Researcher: The target is Segregation and condensation protein B, from an unclassified Lactobacillus.

Target sequence: MNFEAVFESLLFLAGEDGIEVEKLTKTYQLSDEDALSYMIKLQKLYKNDENRGLEIVEVDQTFFMKTKGELAPQIDLFLEKYMGKGLSNSELNTLAIVAFRQPIMRVQVDELRGVNSAQILHNLEAKKMIRSTKSNAPGRPKVYRTTSYFLQYFDLKNLRELPTLQTQQKDEKQKELF

Starting minibinder: SEKAERLRRIYRVEIPDEYEDFERLIRKAEEGSEEELEELVRDLMDIKRIQYLLAVKAGRGEDFKEAFEDLLRR

Backbone model:
Amino acid sequence: MNFEAVFESLLFLAGEDGIEVEKLTKTYQLSDEDALSYMIKLQKLYKNDENRGLEIVEVDQTFFMKTKGELAPQIDLFLEKYMGKGLSNSELNTLAIVAFRQPIMRVQVDELRGVNSAQILHNLEAKKMIRSTKSNAPGRPKVYRTTSYFLQYFDLKNLRELPTLQTQQKDEKQKELF
Amino acid sequence: SEKAERLRRIYRVEIPDEYEDFERLIRKAEEGSEEELEELVRDLMDIKRIQYLLAVKAGRGEDFKEAFEDLLRR
């Protein structure tokens, strides 16, 4: 079986949801090593070909296909004008979570969403809406924050313009009336 | 339960097709205390308010308007 071609087709069909290596190993009875080797080979093939507009990215052993970041300015001209595409509803929800609870780890985002957030956080970071740093906590997990570009994109002067942060100030003063 | 209904209502506004993971969240919330569930509901409502503002700023407020206004009237 031509697993490179099969995996490429699956990446195309999966879109931003991506393909977990574990599902490939179970479905096709492959070792983790073999499944990863096919994906890494595809990843190099797309990366090394400057005439391809797509790349393959891995986050937490989930692979997905996306447009190359360097093409974003040219692609955005078309999407802004003709497709009305910016951020998906899931991306807007995730971005709201980060804005509300930053600094926040992926597992905390997953808990509030009820779904795996690895791909969406990667997409938001690639779109420069959020950034990650390593925390000082044990294991040095990534923590996510919104960026200056996030503020510019939504025409916000600062985070305090978000409605719940203003509400939180009022609620804090009410709590002082113990 | 009534608490599960509130969570389903909040999530229905945004993620109708992610049923399996939503049920996992419901089961987890039902195992917790009443106070833990109320805190989760408050946090999710605040997150929805931010999401609505972001949607409006992006020119997509119509996507949320009807369902979110119903949610806020509580």

Modeller: All structures and binding effects here are computed from modelled interfaces, not measured.

Researcher: Is the binder predicted to be weaker or stronger with L25→R, in its second helix?

Modeller: Stronger. Leucine only grazes target E111, whereas the longer arginine donates a hydrogen bond to its backbone. The binder also repositions, bringing its E14 and I15 against target N89 and N93, so the benefit may extend beyond one bond. This variant becomes the reference.

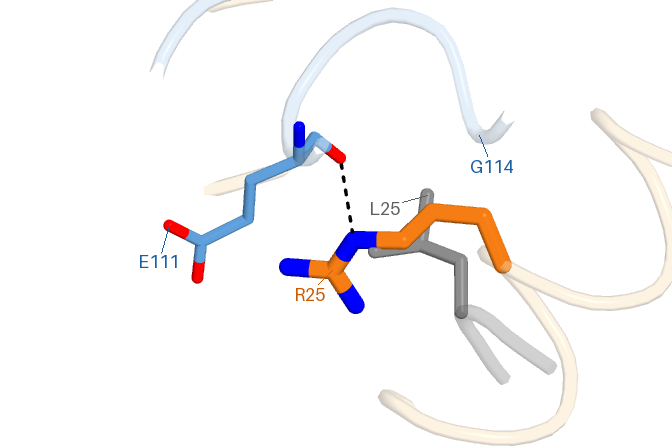
L25→R near target E111 and G114, with the old side chain in gray, the new in orange and target residues in blue. Throughout, dashed lines are the polar contacts of just the one model drawn; the text follows the consensus of the predictions, so the two can differ.

Researcher: What's the binding verdict on I47→R + R60→E?

Modeller: Very unfavorable: the prediction yields no reliable bound arrangement. In the reference, I47 on helix 3 nestles among target A96, I97, F100 and L112, while R60 on helix 4 hydrogen-bonds to target N89 and the L87 backbone. Burying a charge or losing those donors could each be responsible.

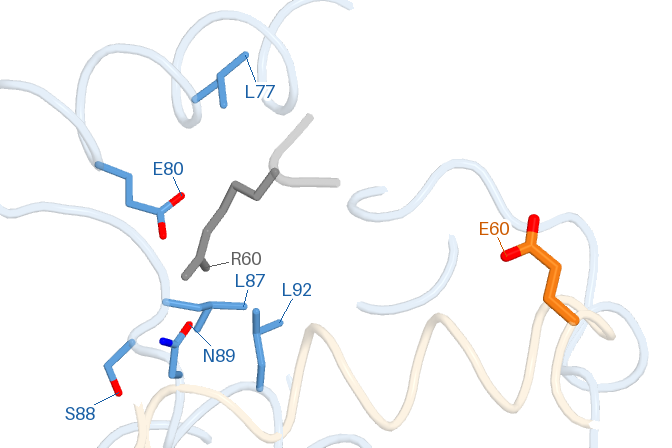
R60→E, overlaid on the reference pose, near target L87, S88 and N89.

Researcher: Does I15→V + R25→L compromise recognition of the target?

Modeller: Yes, predicted recognition suffers. The shorter valine, in a binder loop, loses touch with target N89 and N93, and leucine gives up the bond to target E111. Both may contribute, so R25 and I15 stay.

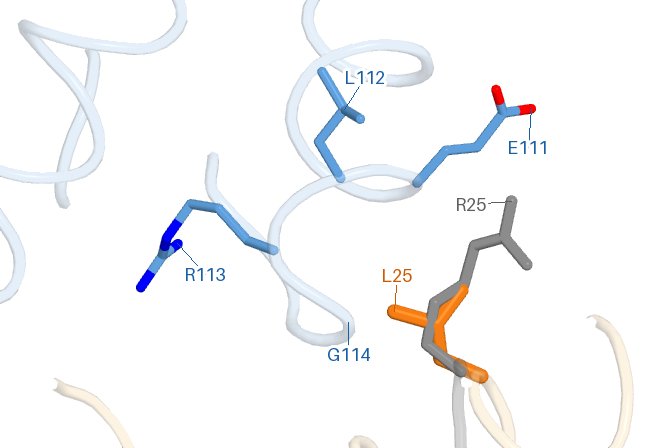
R25→L beside target E111, L112, R113 and G114.

Researcher: Is Q51→M + L53→F, in helix 3, expected to increase affinity?

Modeller: Yes, an increase is expected. Methionine gives up glutamine's hydrogen bond to target N93 but lies along N89, L92 and N93. Phenylalanine keeps leucine's contacts with target L162 and P163 and adds L156 and E161. Broader nonpolar contact probably helps, though I can't divide the credit. Both enter the reference.

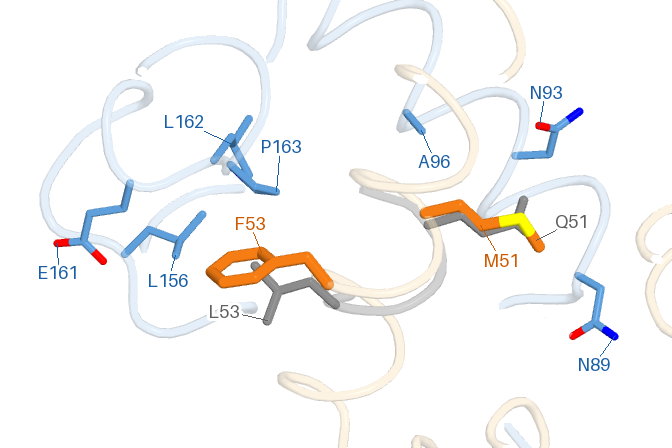
Q51→M + L53→F with target N89, N93, L156, E161, L162 and P163.

Researcher: Weaker or stronger with E14→R, in helix 1?

Modeller: Weaker, in the prediction. Either residue bonds to target N89 through its own backbone, so the contacts explain little, although neighboring binder I15 loses target S90.

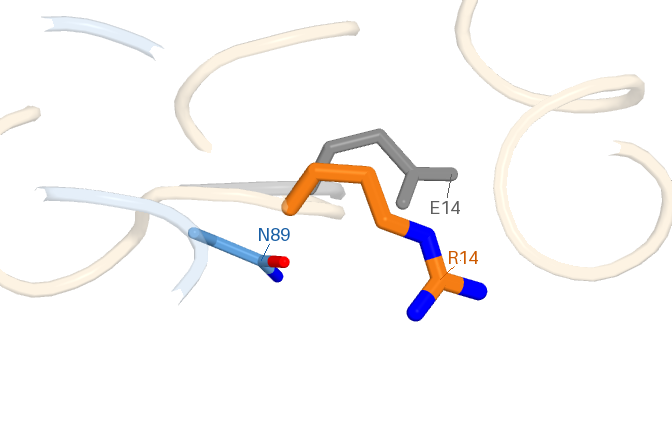
E14→R beside target N89.

Researcher: What's the verdict on E18→D + D63→Y?

Modeller: Unfavorable, with much weaker binding predicted. E18, in binder helix 2, hydrogen-bonds to target S90 and forms a salt bridge with R113. Aspartate keeps the charge but makes neither interaction, presumably lacking the reach. Binder position 63, in helix 4, has no lasting target contact either way, though an indirect effect remains possible.

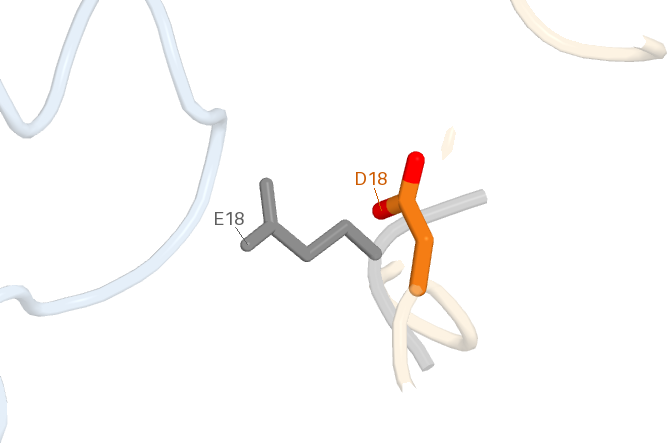
E18→D, with the old binder overlaid on the new pose and no target residue near enough to draw.

Researcher: Does K3→L + L44→S compromise recognition?

Modeller: Yes, severely, according to the model. Binder position 3, in helix 1, stays clear of the target, but L44 in helix 3 rests against target L112, and the small, polar serine loses that contact. The binder also moves, and its E14 bond to target N89 disappears. Serine is the likelier cause, but it isn't tested alone.

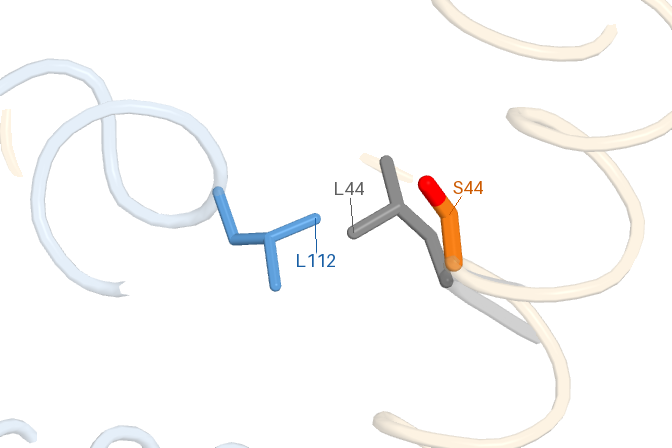
L44→S near target L112.

Researcher: Should D46→E, in helix 3, increase affinity?

Modeller: No real change is expected. Both acids lie against target F100, and glutamate's loss of contact with T164 seems to matter little. The reference keeps aspartate.

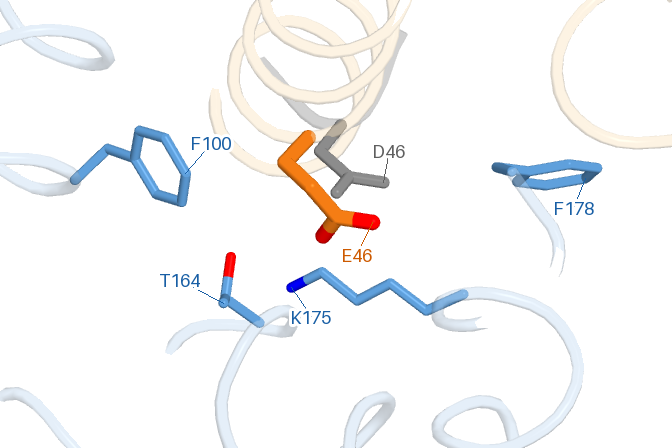
D46→E near target F100 and T164.

Researcher: Weaker or stronger with Y11→W, in helix 1?

Modeller: Predicted stronger. Tyrosine only brushes target N93, while tryptophan's larger ring system settles against it, and binder I15 regains target N89. That plausibly outweighs a loosened contact between binder L44 and target L112. W11 joins the reference.

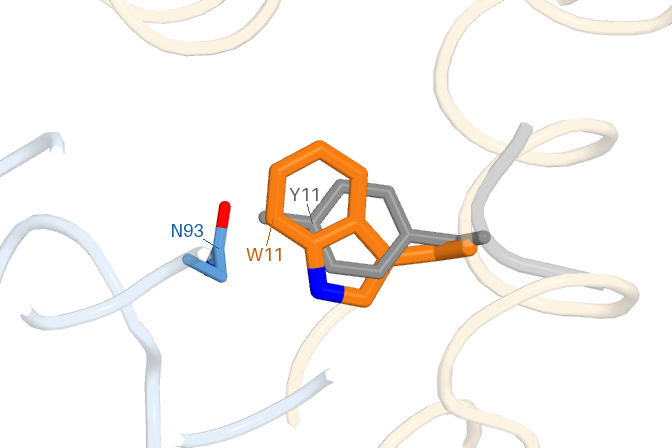
Y11→W beside target N93.

Researcher: What's the binding verdict on W11→Y + M51→L?

Modeller: Strongly unfavorable in the prediction. Tyrosine gives back the close fit against target N93, and leucine keeps target L92 and N93 but misses N89. The drop is larger than the gain from tryptophan, which suggests that methionine's long, unbranched chain matters too.

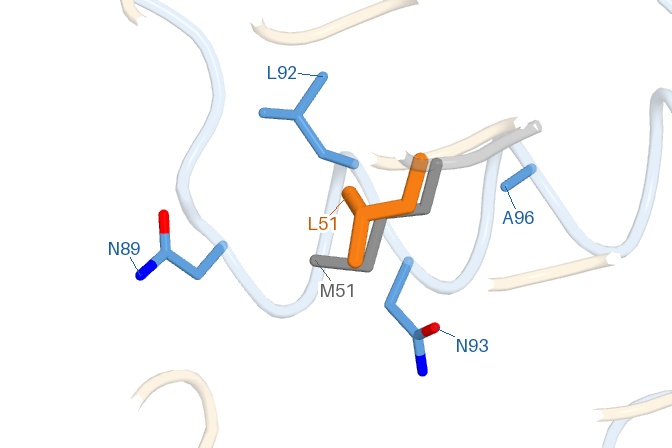
M51→L among target N89, L92, N93 and A96.

Researcher: Does F53→Y compromise recognition?

Modeller: No, predicted recognition is about the same. Tyrosine still covers target L162 and P163, exchanging L156 for L177. The shared aromatic ring appears to do the work, and F53 stays.

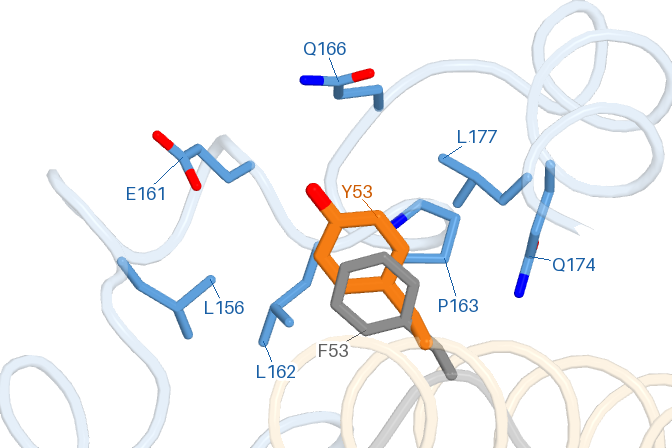
F53→Y with target L156, L162, P163 and L177.

Researcher: Is I15→P + M51→E expected to increase affinity?

Modeller: No, a large decrease is expected. Proline loses isoleucine's contacts with target N89, S90 and N93, and nearby binder E14 and E18 lose hydrogen bonds. Glutamate bonds to target N93 but abandons N89 and puts a charge beside L92. Either the constrained loop or that charge could be costly.

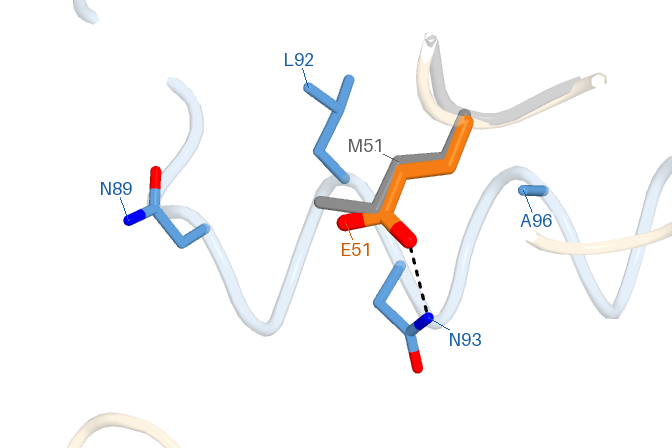
M51→E among target N89, L92, N93 and A96.

Researcher: Weaker or stronger with L44→F?

Modeller: Much weaker, the model predicts. Phenylalanine presses against target L112, which leucine now only skims, so the contacts don't explain the loss. The ring may be too bulky for this position.

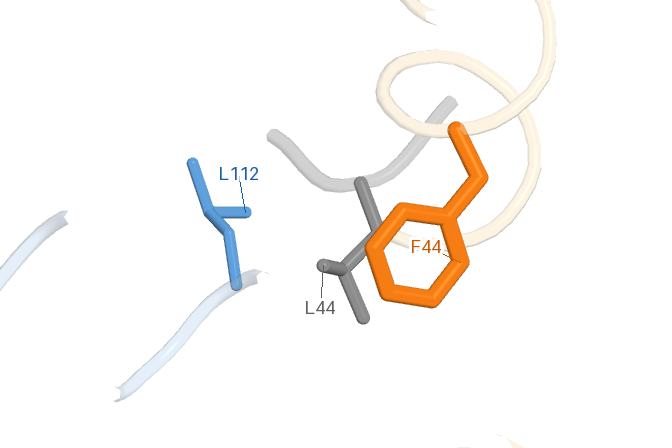
L44→F beside target L112.

Researcher: What's the verdict on F22→Y + D46→F?

Modeller: Unfavorable, with a steep predicted loss. Tyrosine, in binder helix 2, adds a hydrogen bond to target N93 and closer contact with R113. Phenylalanine keeps target F100 and adds T164, including a backbone hydrogen bond. These gains don't account for the outcome, but binder I15 loses target N89 and S90, hinting at a poorer fit elsewhere.

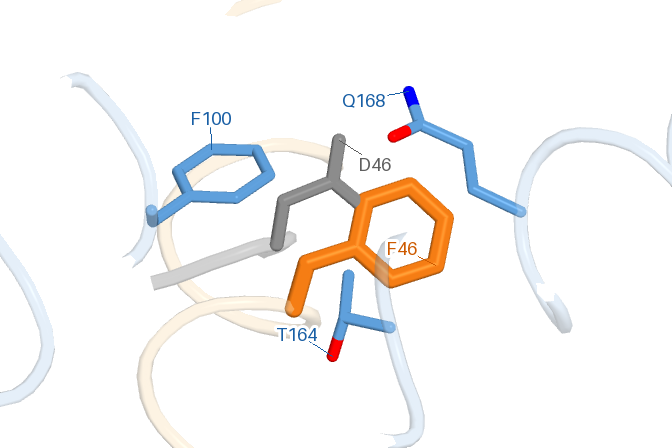
D46→F near target F100, T164 and Q168.

Researcher: Does A58→I, in helix 3, compromise recognition?

Modeller: Yes, it is predicted to suffer badly. Alanine sits lightly against target F154, whereas isoleucine engages both Y153 and F154. Crowding by the branched side chain is a possible reason, though the contacts alone don't show it.

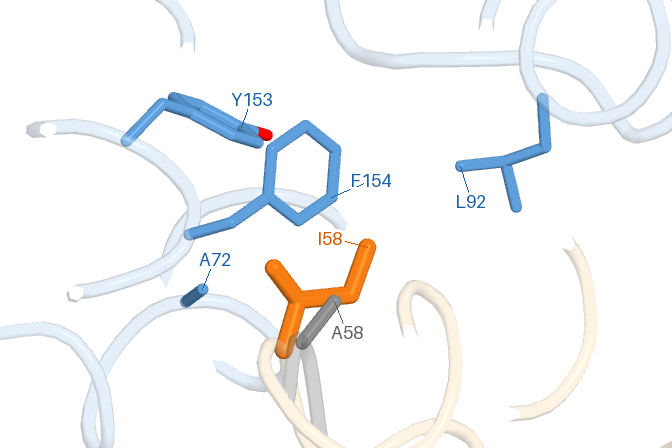
A58→I, with the old binder overlaid on the new pose, near target L92, Y153 and F154.

Researcher: Should F53→S increase affinity?

Modeller: No, a sharp decrease is expected, and the model can't place the binder with confidence. Serine is probably too small and polar to cover target L156, L162 and P163, a patch where leucine, phenylalanine and tyrosine all find contacts.

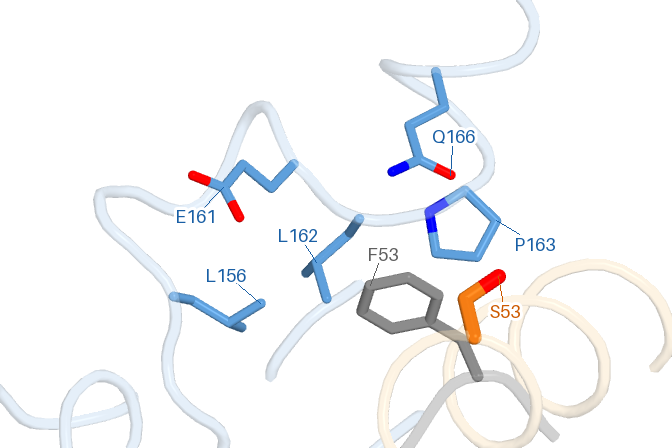
F53→S, overlaid on the reference pose, near target L156, L162 and P163.

Researcher: Weaker or stronger with L54→K, in helix 3?

Modeller: Predicted far weaker, with no dependable binding geometry. Leucine lies against target F150 and F154. Lysine would bring a charge into that hydrophobic site, likely at a heavy cost in lost hydration.

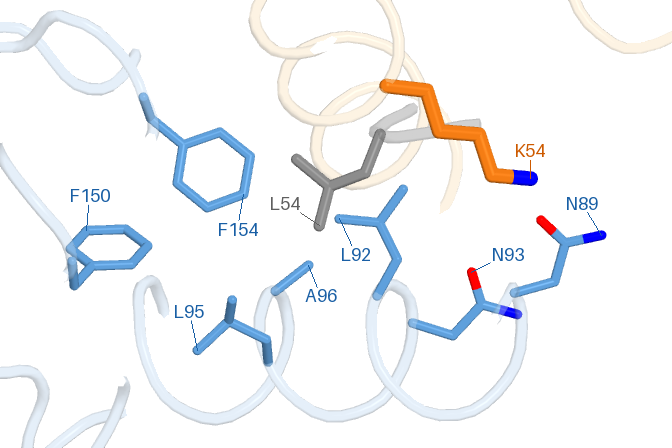
L54→K amid target L92, L95, A96, F150 and F154.

Researcher: Which design is best overall?

Modeller: The reference carrying Y11→W + L25→R + Q51→M + L53→F. It has a confidently modelled interface and is predicted to bind far better than the start.

Final sequence: SEKAERLRRIWRVEIPDEYEDFERRIRKAEEGSEEELEELVRDLMDIKRIMYFLAVKAGRGEDFKEAFEDLLRR

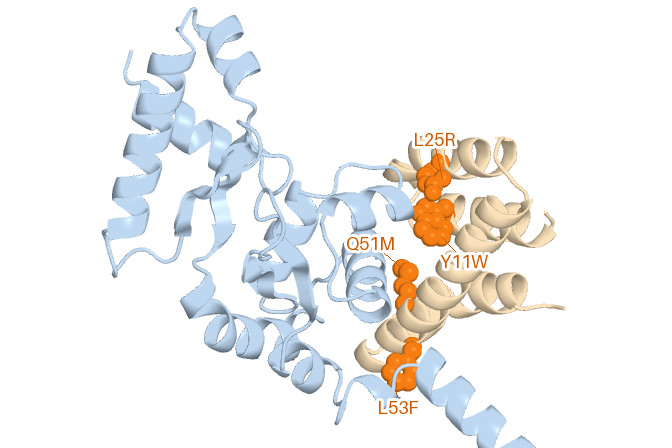
The final complex, with the target in pale blue, the binder in pale orange and side chains differing from the start as orange spheres.

Researcher: What does this target want from a binder?

Modeller: The predictions favor a hydrophobic face on binder helix 3: I47 and I50 against target A96 and F100, M51 along target N89, L92 and N93, an aromatic at binder position 53 over target L162 and P163, and L54 against target F150 and F154. Binder W11 and I15 add cover around target N93.

Around that core, they favor long polar side chains: binder E18 reaching target S90 and R113, R25 reaching the target's E111 backbone, and R60 bonding to target L87 and N89. Binder D43 pairs with target R101, though its importance is untested.

They disfavor a charge at binder position 54, serine at 53, reversing the charge at 14 and extra bulk at 44 or 58. Paired substitutions also caution, less firmly, against charges at binder positions 47 and 51 and shorter side chains at 15, 18 and 44. Added contact alone is a poor guide, since several variants touch more of the target yet are predicted to bind much more weakly.